User: An isoleucine sits in a loop of my target, the Treponema IS66 family insertion sequence element accessory protein TnpB. How does my nanobody meet it?

Target: MKVNLEEARIYVRPGATDLRKGVSGLCSIIGNEMNLDALCGSAFLFCNKTHKLLKVIFWDKTGFWLAQKRLEKATWPWPMNEEAAREIKSEQLDMLLTGIDFWHAHQELHFKSAY

Starting binder: EVQLVESGGGVVQPGGSLRLSCAASGFTISTYDLYWYRQAAGIERELIASINVYGNIWYVKSVKGRFTISRDNSENTMYLQMNSLRAEDTGLYYCATLDASGYSPDSPLHWGQGTLVTVSS

Predicted complex (target, then binder):
Amino acid sequence: MKVNLEEARIYVRPGATDLRKGVSGLCSIIGNEMNLDALCGSAFLFCNKTHKLLKVIFWDKTGFWLAQKRLEKATWPWPMNEEAAREIKSEQLDMLLTGIDFWHAHQELHFKSAY
Amino acid sequence: EVQLVESGGGVVQPGGSLRLSCAASGFTISTYDLYWYRQAAGIERELIASINVYGNIWYVKSVKGRFTISRDNSENTMYLQMNSLRAEDTGLYYCATLDASGYSPDSPLHWGQGTLVTVSS
Repeated sequence: MKVNLEEARIYVRPGATDLRKGVSGLCSIIGNEMNLDALCGSAFLFCNKTHKLLKVIFWDKTGFWLAQKRLEKATWPWPMNEEAAREIKSEQLDMLLTGIDFWHAHQELHFKSAY
Repeated sequence: EVQLVESGGGVVQPGGSLRLSCAASGFTISTYDLYWYRQAAGIERELIASINVYGNIWYVKSVKGRFTISRDNSENTMYLQMNSLRAEDTGLYYCATLDASGYSPDSPLHWGQGTLVTVSS
């Protein structure tokens, strides 16, 4: 089965997450710390303290998919702010998966435009 | 003392080419992610191309296949080769850098002053 994230709403949890947690632990974080519904068909993204491990959790009507990717020679450009959760667009996910820090690029644009 | 200086902008006809340069001084670009932005009159500055410290490259859809970003760490300079230019590419082009050393890149972007590109017949 192919997981198609282009049509799904995509959320990231800023900051480091303990990725030794399984599905139930990550669902607890989604509900209790991100204030989101793990069963709504959205994809949820987490990154560990070293920024090398990315996990994606997604509900597909019958079960949870858990996918992970570890970078060998790079780190994921991960937001380290105080937000509980952040929705991102498909283009921003593409930048993230390419290794481009879109958080600073987009935040700095809005800041610089007001200046 | 940290500076980015863009050059290579100018007036060019549709279908033409320009090569933009962004020379850095006061720091070395080898540990920095590099970005090109453009800003047309009356609209928000947009990210158009990026190359990270590992050589991974991203382009916005409207320039993909026409523009090429590159870096030369030995000359402390990054480049944007712009081919098949169109009228909608007219705007002020900025380079920017972000310190990519470490796990928390909370340093602000460093910006150049911009170089103007005008595509007109």

Advisor: Numbering sequentially along each chain, that is target Ile100, contacted by Ser50, Asn52 and Trp58 in the binder's CDR2 loop. All structures and outcomes here are predictions, not measurements. Each variant is compared with the template, the best design so far.

User: Is binding preserved in the binder's Ser50Asp variant?

Advisor: No, predicted binding is reduced. Ser50 rests against target Ile100, whereas aspartate yields no reliable pose, perhaps because it brings charge beside a hydrophobic side chain.

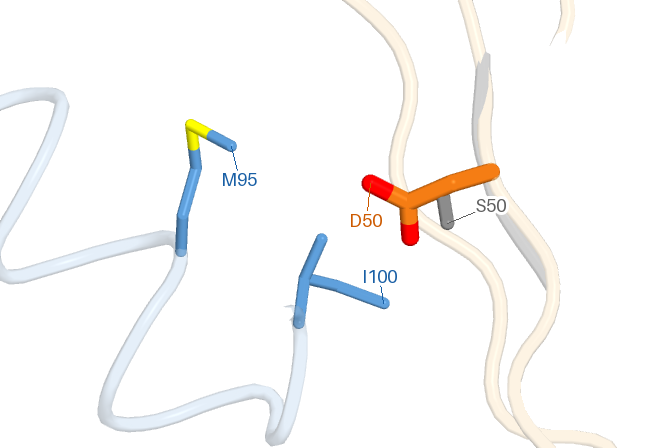
Ser50Asp overlaid on the template's pose, with the old side chain gray, the new orange, and target Met95 and Ile100 blue. The close-ups each come from a single predicted structure, whose polar contacts are dashed; the text counts only contacts that most of the models share.

User: Weaker or stronger with Asp106Tyr?

Advisor: Stronger, as modelled, so this becomes the template. In CDR3, aspartate has no steady contact, while tyrosine grazes target His104 and Gln107. The benefit may be indirect: binder Tyr103 gains a hydrogen bond to target Trp78's backbone, binder Pro105's backbone bonds to target Gln107, and binder Leu109 meets target Ala105.

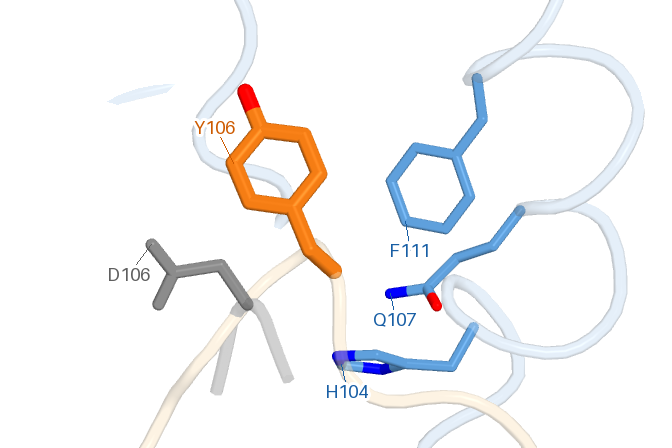
Asp106Tyr with target His104, Gln107 and Phe111.

User: Does Ser50Phe give the target a stronger partner?

Advisor: No, a far weaker one is predicted. Serine's contact with target Ile100 gives way to an uncertain pose. With aspartate also losing, this position seems to need something small.

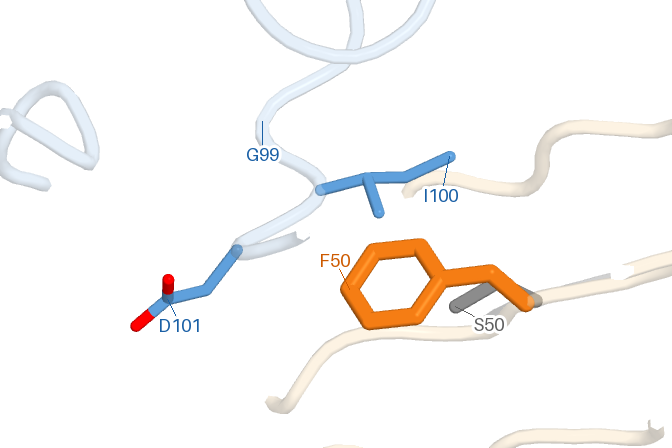
Ser50Phe with target Gly99, Ile100 and Asp101.

User: How does Trp58Ser affect the bound state?

Advisor: The modelled complex is greatly destabilised. Tryptophan lies against target Glu91, Asp94, Met95 and Ile100 and hydrogen-bonds to Asp94. Serine, probably too small to cover that surface, leaves the binder without a clear placement.

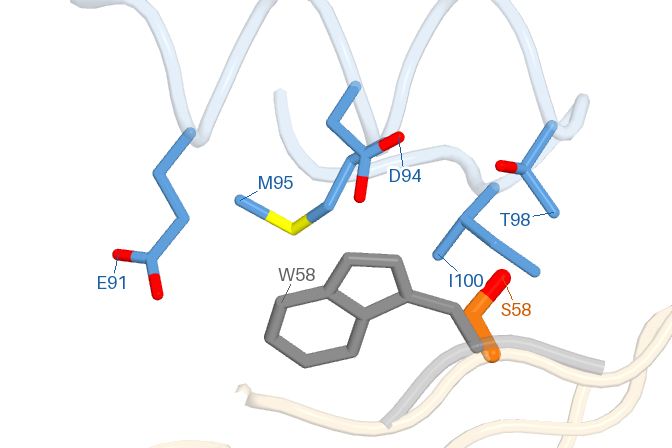
Trp58Ser overlaid on the template's pose, with target Glu91, Asp94, Met95 and Ile100.

User: Assess whether Tyr35Lys damages binding.

Advisor: It does; predicted binding suffers. This CDR1 tyrosine hydrogen-bonds to target Asp101's backbone. Lysine gives no dependable pose, suggesting that a flexible, charged chain replaces the ring poorly.

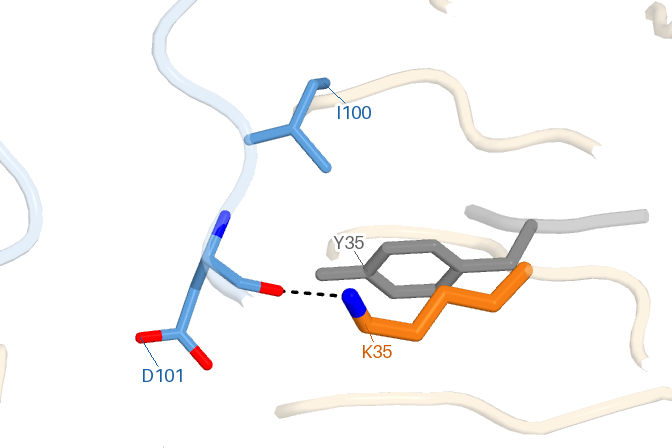
Tyr35Lys with target Ile100 and Asp101.

User: Would binding suffer with Ile57Leu?

Advisor: Yes, it is expected to. Either CDR2 residue only brushes target Thr98, but binder Tyr103 loses its contacts with target His51 and Trp78, and binder Pro105 its bond to target Gln107. The local contacts don't explain these CDR3 losses.

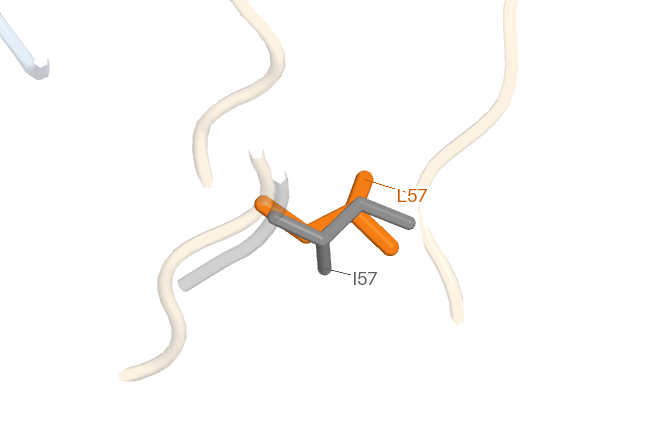
Ile57Leu, with no target residue near enough to draw.

User: Is binding preserved with Trp58Tyr?

Advisor: No, predicted binding is greatly reduced, and the pose is unresolved. Although aromatic, tyrosine presumably cannot reproduce both tryptophan's broad packing and its hydrogen bond to target Asp94.

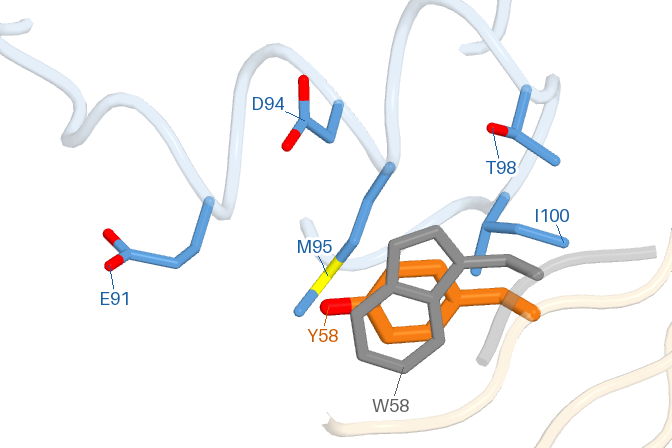
Trp58Tyr with target Glu91, Asp94, Met95 and Ile100.

User: Weaker or stronger with Asn56Thr, Tyr103His and Ser104Asp together?

Advisor: Far weaker in the prediction, with no trustworthy pose. In the template, Asn56 bonds to target Thr98's backbone, Tyr103 lies against target His51, Trp78 and Met80, and Ser104's backbone bonds to target His104. No single mutation can be blamed.

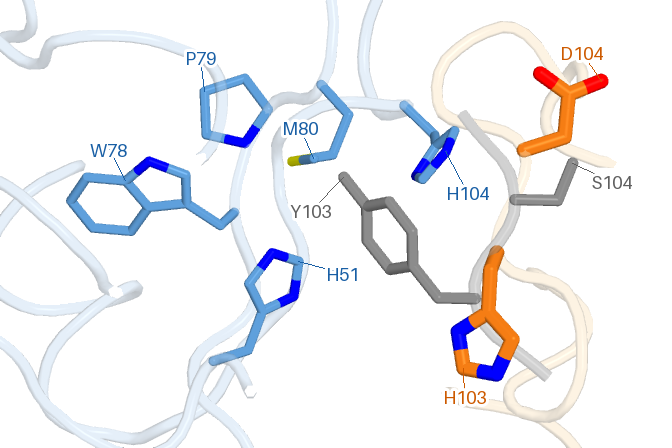
Tyr103His and Ser104Asp with target His51, Trp78, Met80 and His104.

User: Does Trp58Asn make a stronger partner?

Advisor: No, a far weaker one, as computed, and its placement is uncertain. Asparagine could donate a hydrogen bond like tryptophan's to target Asp94, so the missing ring surface probably matters.

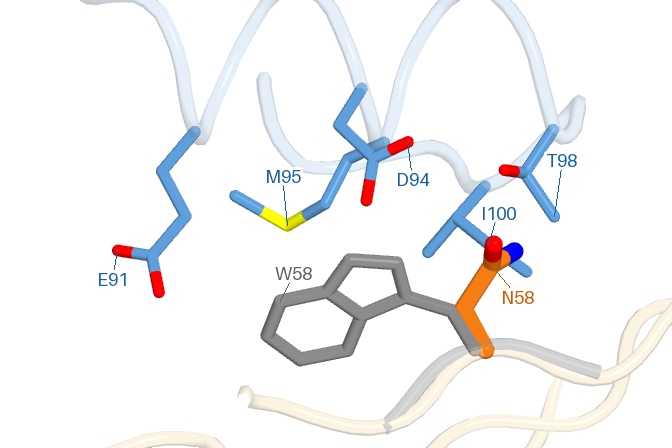
Trp58Asn overlaid on the template's pose, with target Asp94, Met95 and Ile100.

User: What does Tyr54Glu do to the bound state?

Advisor: It destabilises the predicted complex. This CDR2 tyrosine leans on target Ala74, which glutamate scarcely reaches; a carboxylate probably suits that methyl group poorly. Binder Trp58, Tyr103 and Pro105 also lose contact with target Ile100, His51 and Gln107, respectively.

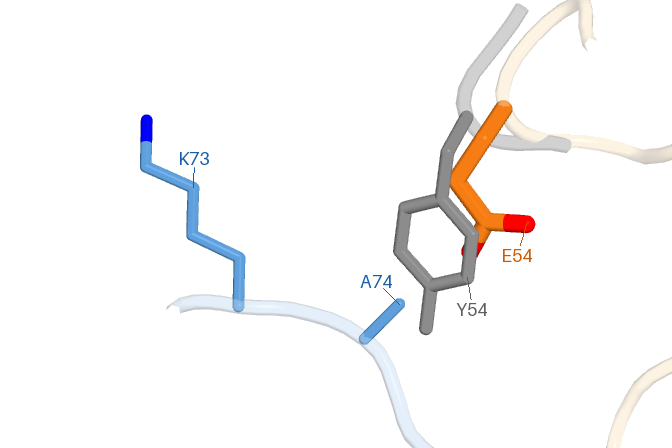
Tyr54Glu with target Lys73 and Ala74.

User: Assess whether Asn56Leu damages binding.

Advisor: It does; modelled binding suffers severely. Asparagine rests on target Thr98 and hydrogen-bonds to its backbone. Leucine's side chain cannot make that bond, which may explain why no convincing pose emerges.

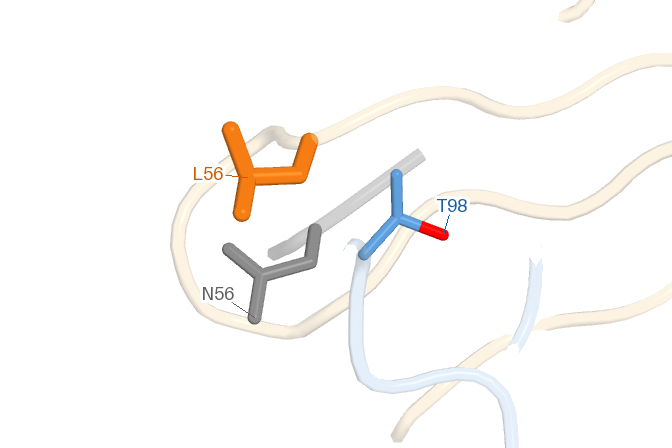
Asn56Leu with target Thr98.

User: Would binding suffer with Tyr35His, Asn52Thr and Leu109Val?

Advisor: Yes, a large loss is predicted, with the pose in doubt. Template residues Tyr35 and Asn52 bond to the target backbone at Asp101 and Gly99, while Leu109 touches target Ala105. Shorter replacements may fail to reach, but their effects cannot be separated.

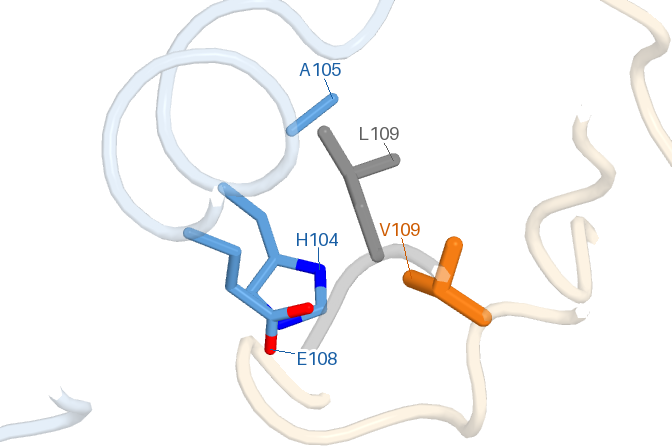
Leu109Val with target His104, Ala105 and Glu108.

User: Is binding preserved with Asn56Gln, Leu98Ile and Tyr103Asp?

Advisor: No, computed binding falls sharply, leaving no reliable pose. The mutations alter the residues facing target Thr98, Asp101 and Trp78, respectively. Added length, shifted branching or the exchange of a ring for a charge could each contribute.

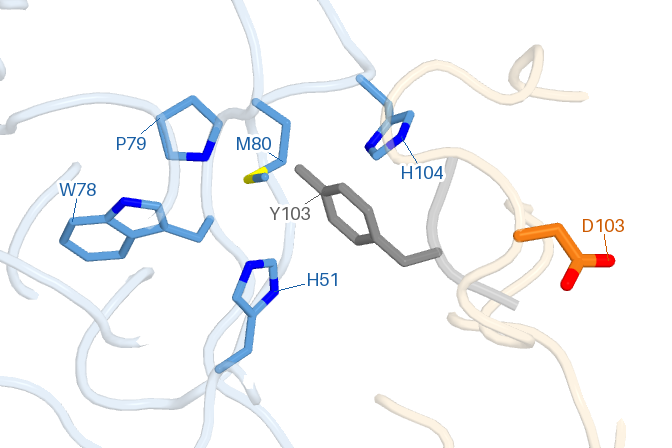
Tyr103Asp overlaid on the template's pose, with target His51, Trp78 and Met80.

User: Weaker or stronger with Leu98Gln?

Advisor: Much weaker, as predicted. This CDR3 leucine nestles against target Asp101 and His104, while glutamine leaves the docking uncertain. Those polar residues apparently offer surfaces better suited to nonpolar packing.

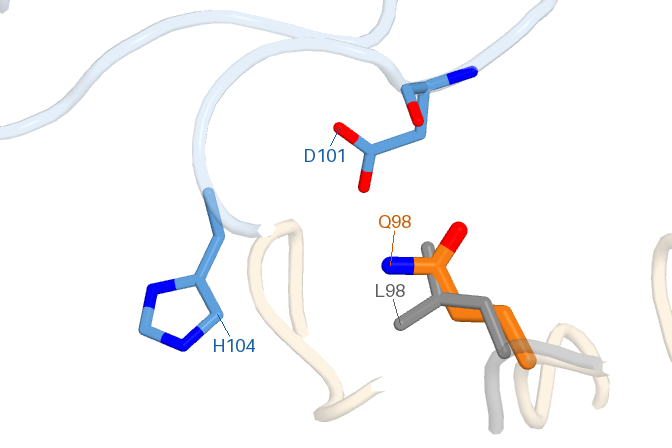
Leu98Gln with target Asp101 and His104.

User: Do Ser101Arg, Gly102Leu and Tyr106Asp make a stronger partner?

Advisor: No, a weaker one is expected. Binder positions 101 and 102 lack steady contacts before and after, and aspartate gives up tyrosine's light touch on target His104 and Gln107. Undoing the earlier gain is a plausible cause, though not isolated here.

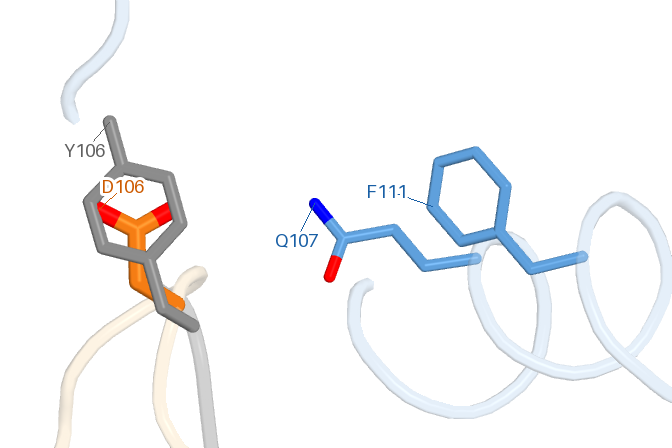
Tyr106Asp with target Gln107 and Phe111.

User: How does Asn52Ile affect the bound state?

Advisor: The modelled complex is strongly destabilised. Asparagine both contacts target Ile100 and bonds to target Gly99's backbone. Isoleucine produces no clear pose, suggesting that hydrophobic contact cannot replace the amide.

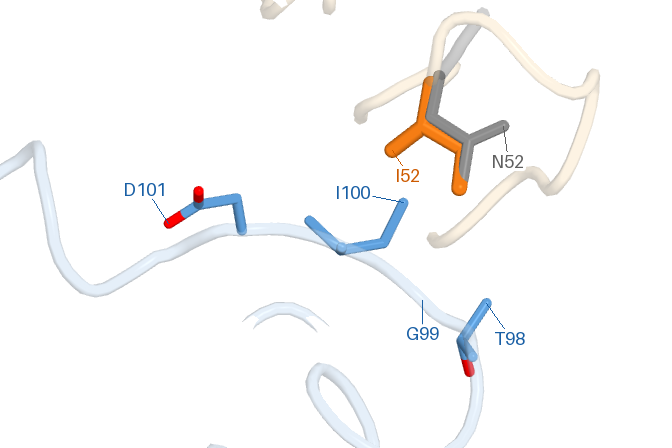
Asn52Ile overlaid on the template's pose, with target Gly99 and Ile100.

User: Assess whether Ala100Arg damages binding.

Advisor: It doesn't; predicted binding improves, and this becomes the template. The CDR3 alanine has no steady contact, while the longer arginine just reaches target Thr75. Binder Tyr103 loses contact with target His51, so the contacts hardly explain the gain.

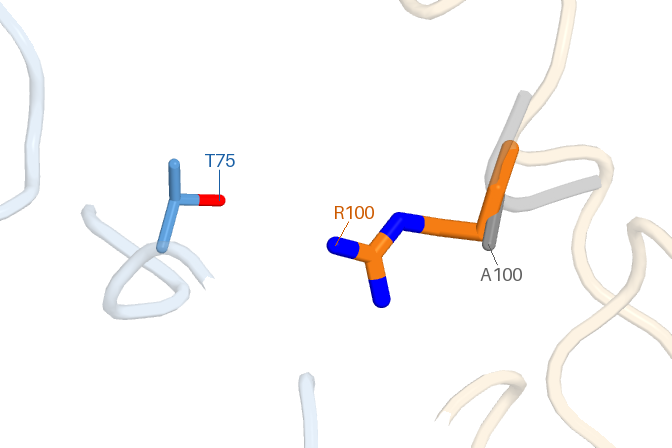
Ala100Arg with target Thr75.

User: Would binding suffer with Tyr35Phe, Ser101Arg and Ser107Gln?

Advisor: No, predicted binding improves greatly, and all three join the template. Lacking the hydroxyl, Phe35 trades the bond to target Asp101 for packing against target Ala105. Binder position 101 still has no steady contact, and position 107 goes from brushing target His104 and Gln107 to brushing only His104.

Elsewhere, binder Tyr37 gains a hydrogen bond to target Ala105's backbone, binder Leu47 meets target Met95, and binder Arg100 bonds to target Thr75, while binder Leu109 leaves Ala105. The interface appears to resettle, but no one mutation can take the credit.

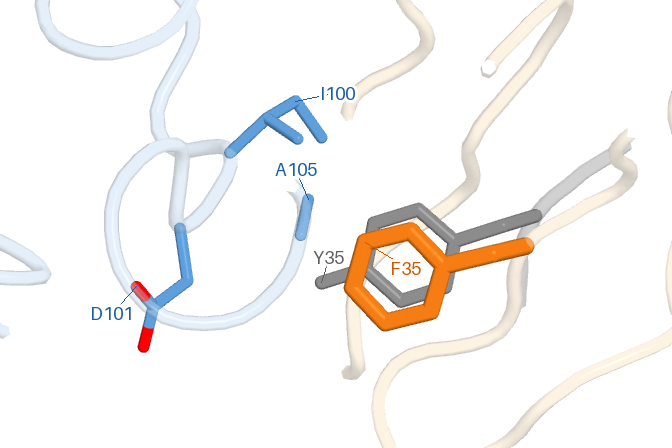
Tyr35Phe with target Ile100, Asp101 and Ala105.

User: Is binding preserved with Asn52Thr, Asn56Thr and Trp58Ile?

Advisor: No, computed binding is greatly reduced, without a dependable pose. The original residues engage target Gly99, Thr98 and Asp94, respectively. Their beta-branched replacements probably fit this surface poorly, though individual contributions are unknown.

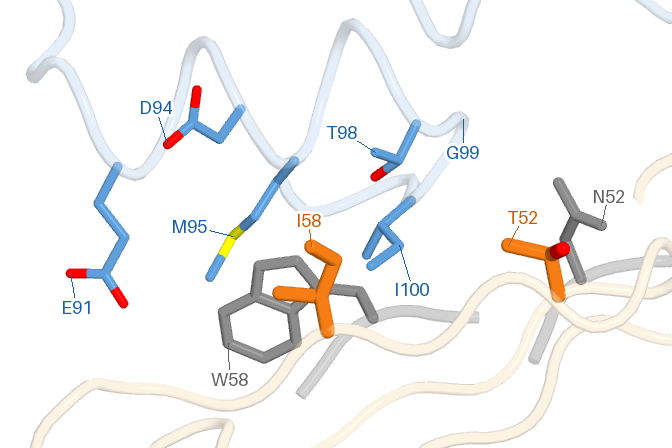
Trp58Ile and Asn52Thr with target Asp94, Met95, Gly99 and Ile100.

User: Which design is best overall?

Advisor: The one carrying Tyr35Phe, Ala100Arg, Ser101Arg, Asp106Tyr and Ser107Gln. It is predicted to bind far better than the start, with a confidently modelled interface.

Final binder: EVQLVESGGGVVQPGGSLRLSCAASGFTISTYDLFWYRQAAGIERELIASINVYGNIWYVKSVKGRFTISRDNSENTMYLQMNSLRAEDTGLYYCATLDRRGYSPYQPLHWGQGTLVTVSS

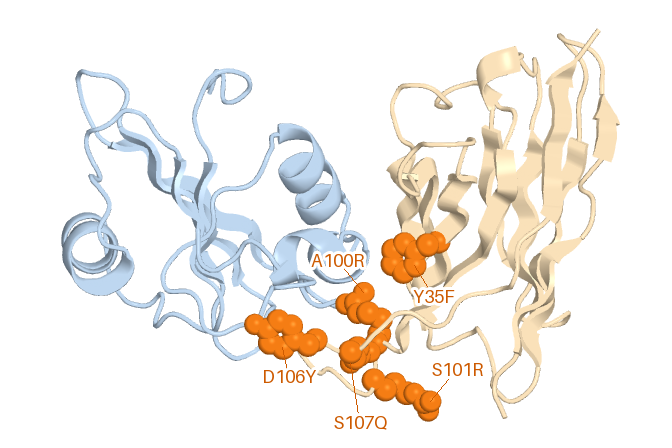
The final complex, with the target pale blue, the binder pale orange and the mutated side chains as orange spheres.

User: What does this target want from a binder?

Advisor: The predictions favor keeping CDR2 intact around target Ile100: a small serine at 50, asparagines at 52 and 56 facing target Gly99 and Thr98, and tryptophan at 58 covering the helix around target Asp94. They also favor binder Tyr54 against target Ala74, isoleucine at 57, and nonpolar Leu98 against target Asp101 and His104.

The gains come from CDR1 and CDR3. In the final model, binder Phe35 meets target Ala105, binder Arg100 bonds to target Thr75, and binder Tyr106 bonds to target Glu82 while resting on target His110. Binder Tyr103 and Pro105 cover target Met80, with framework Tyr37 and Leu47 widening the interface.

The predictions argue against charge or bulk at binder position 50, lysine at 35, glutamate at 54, hydrophobic replacements at 52 or 56, polar glutamine at 98, and shrinking the tryptophan at 58.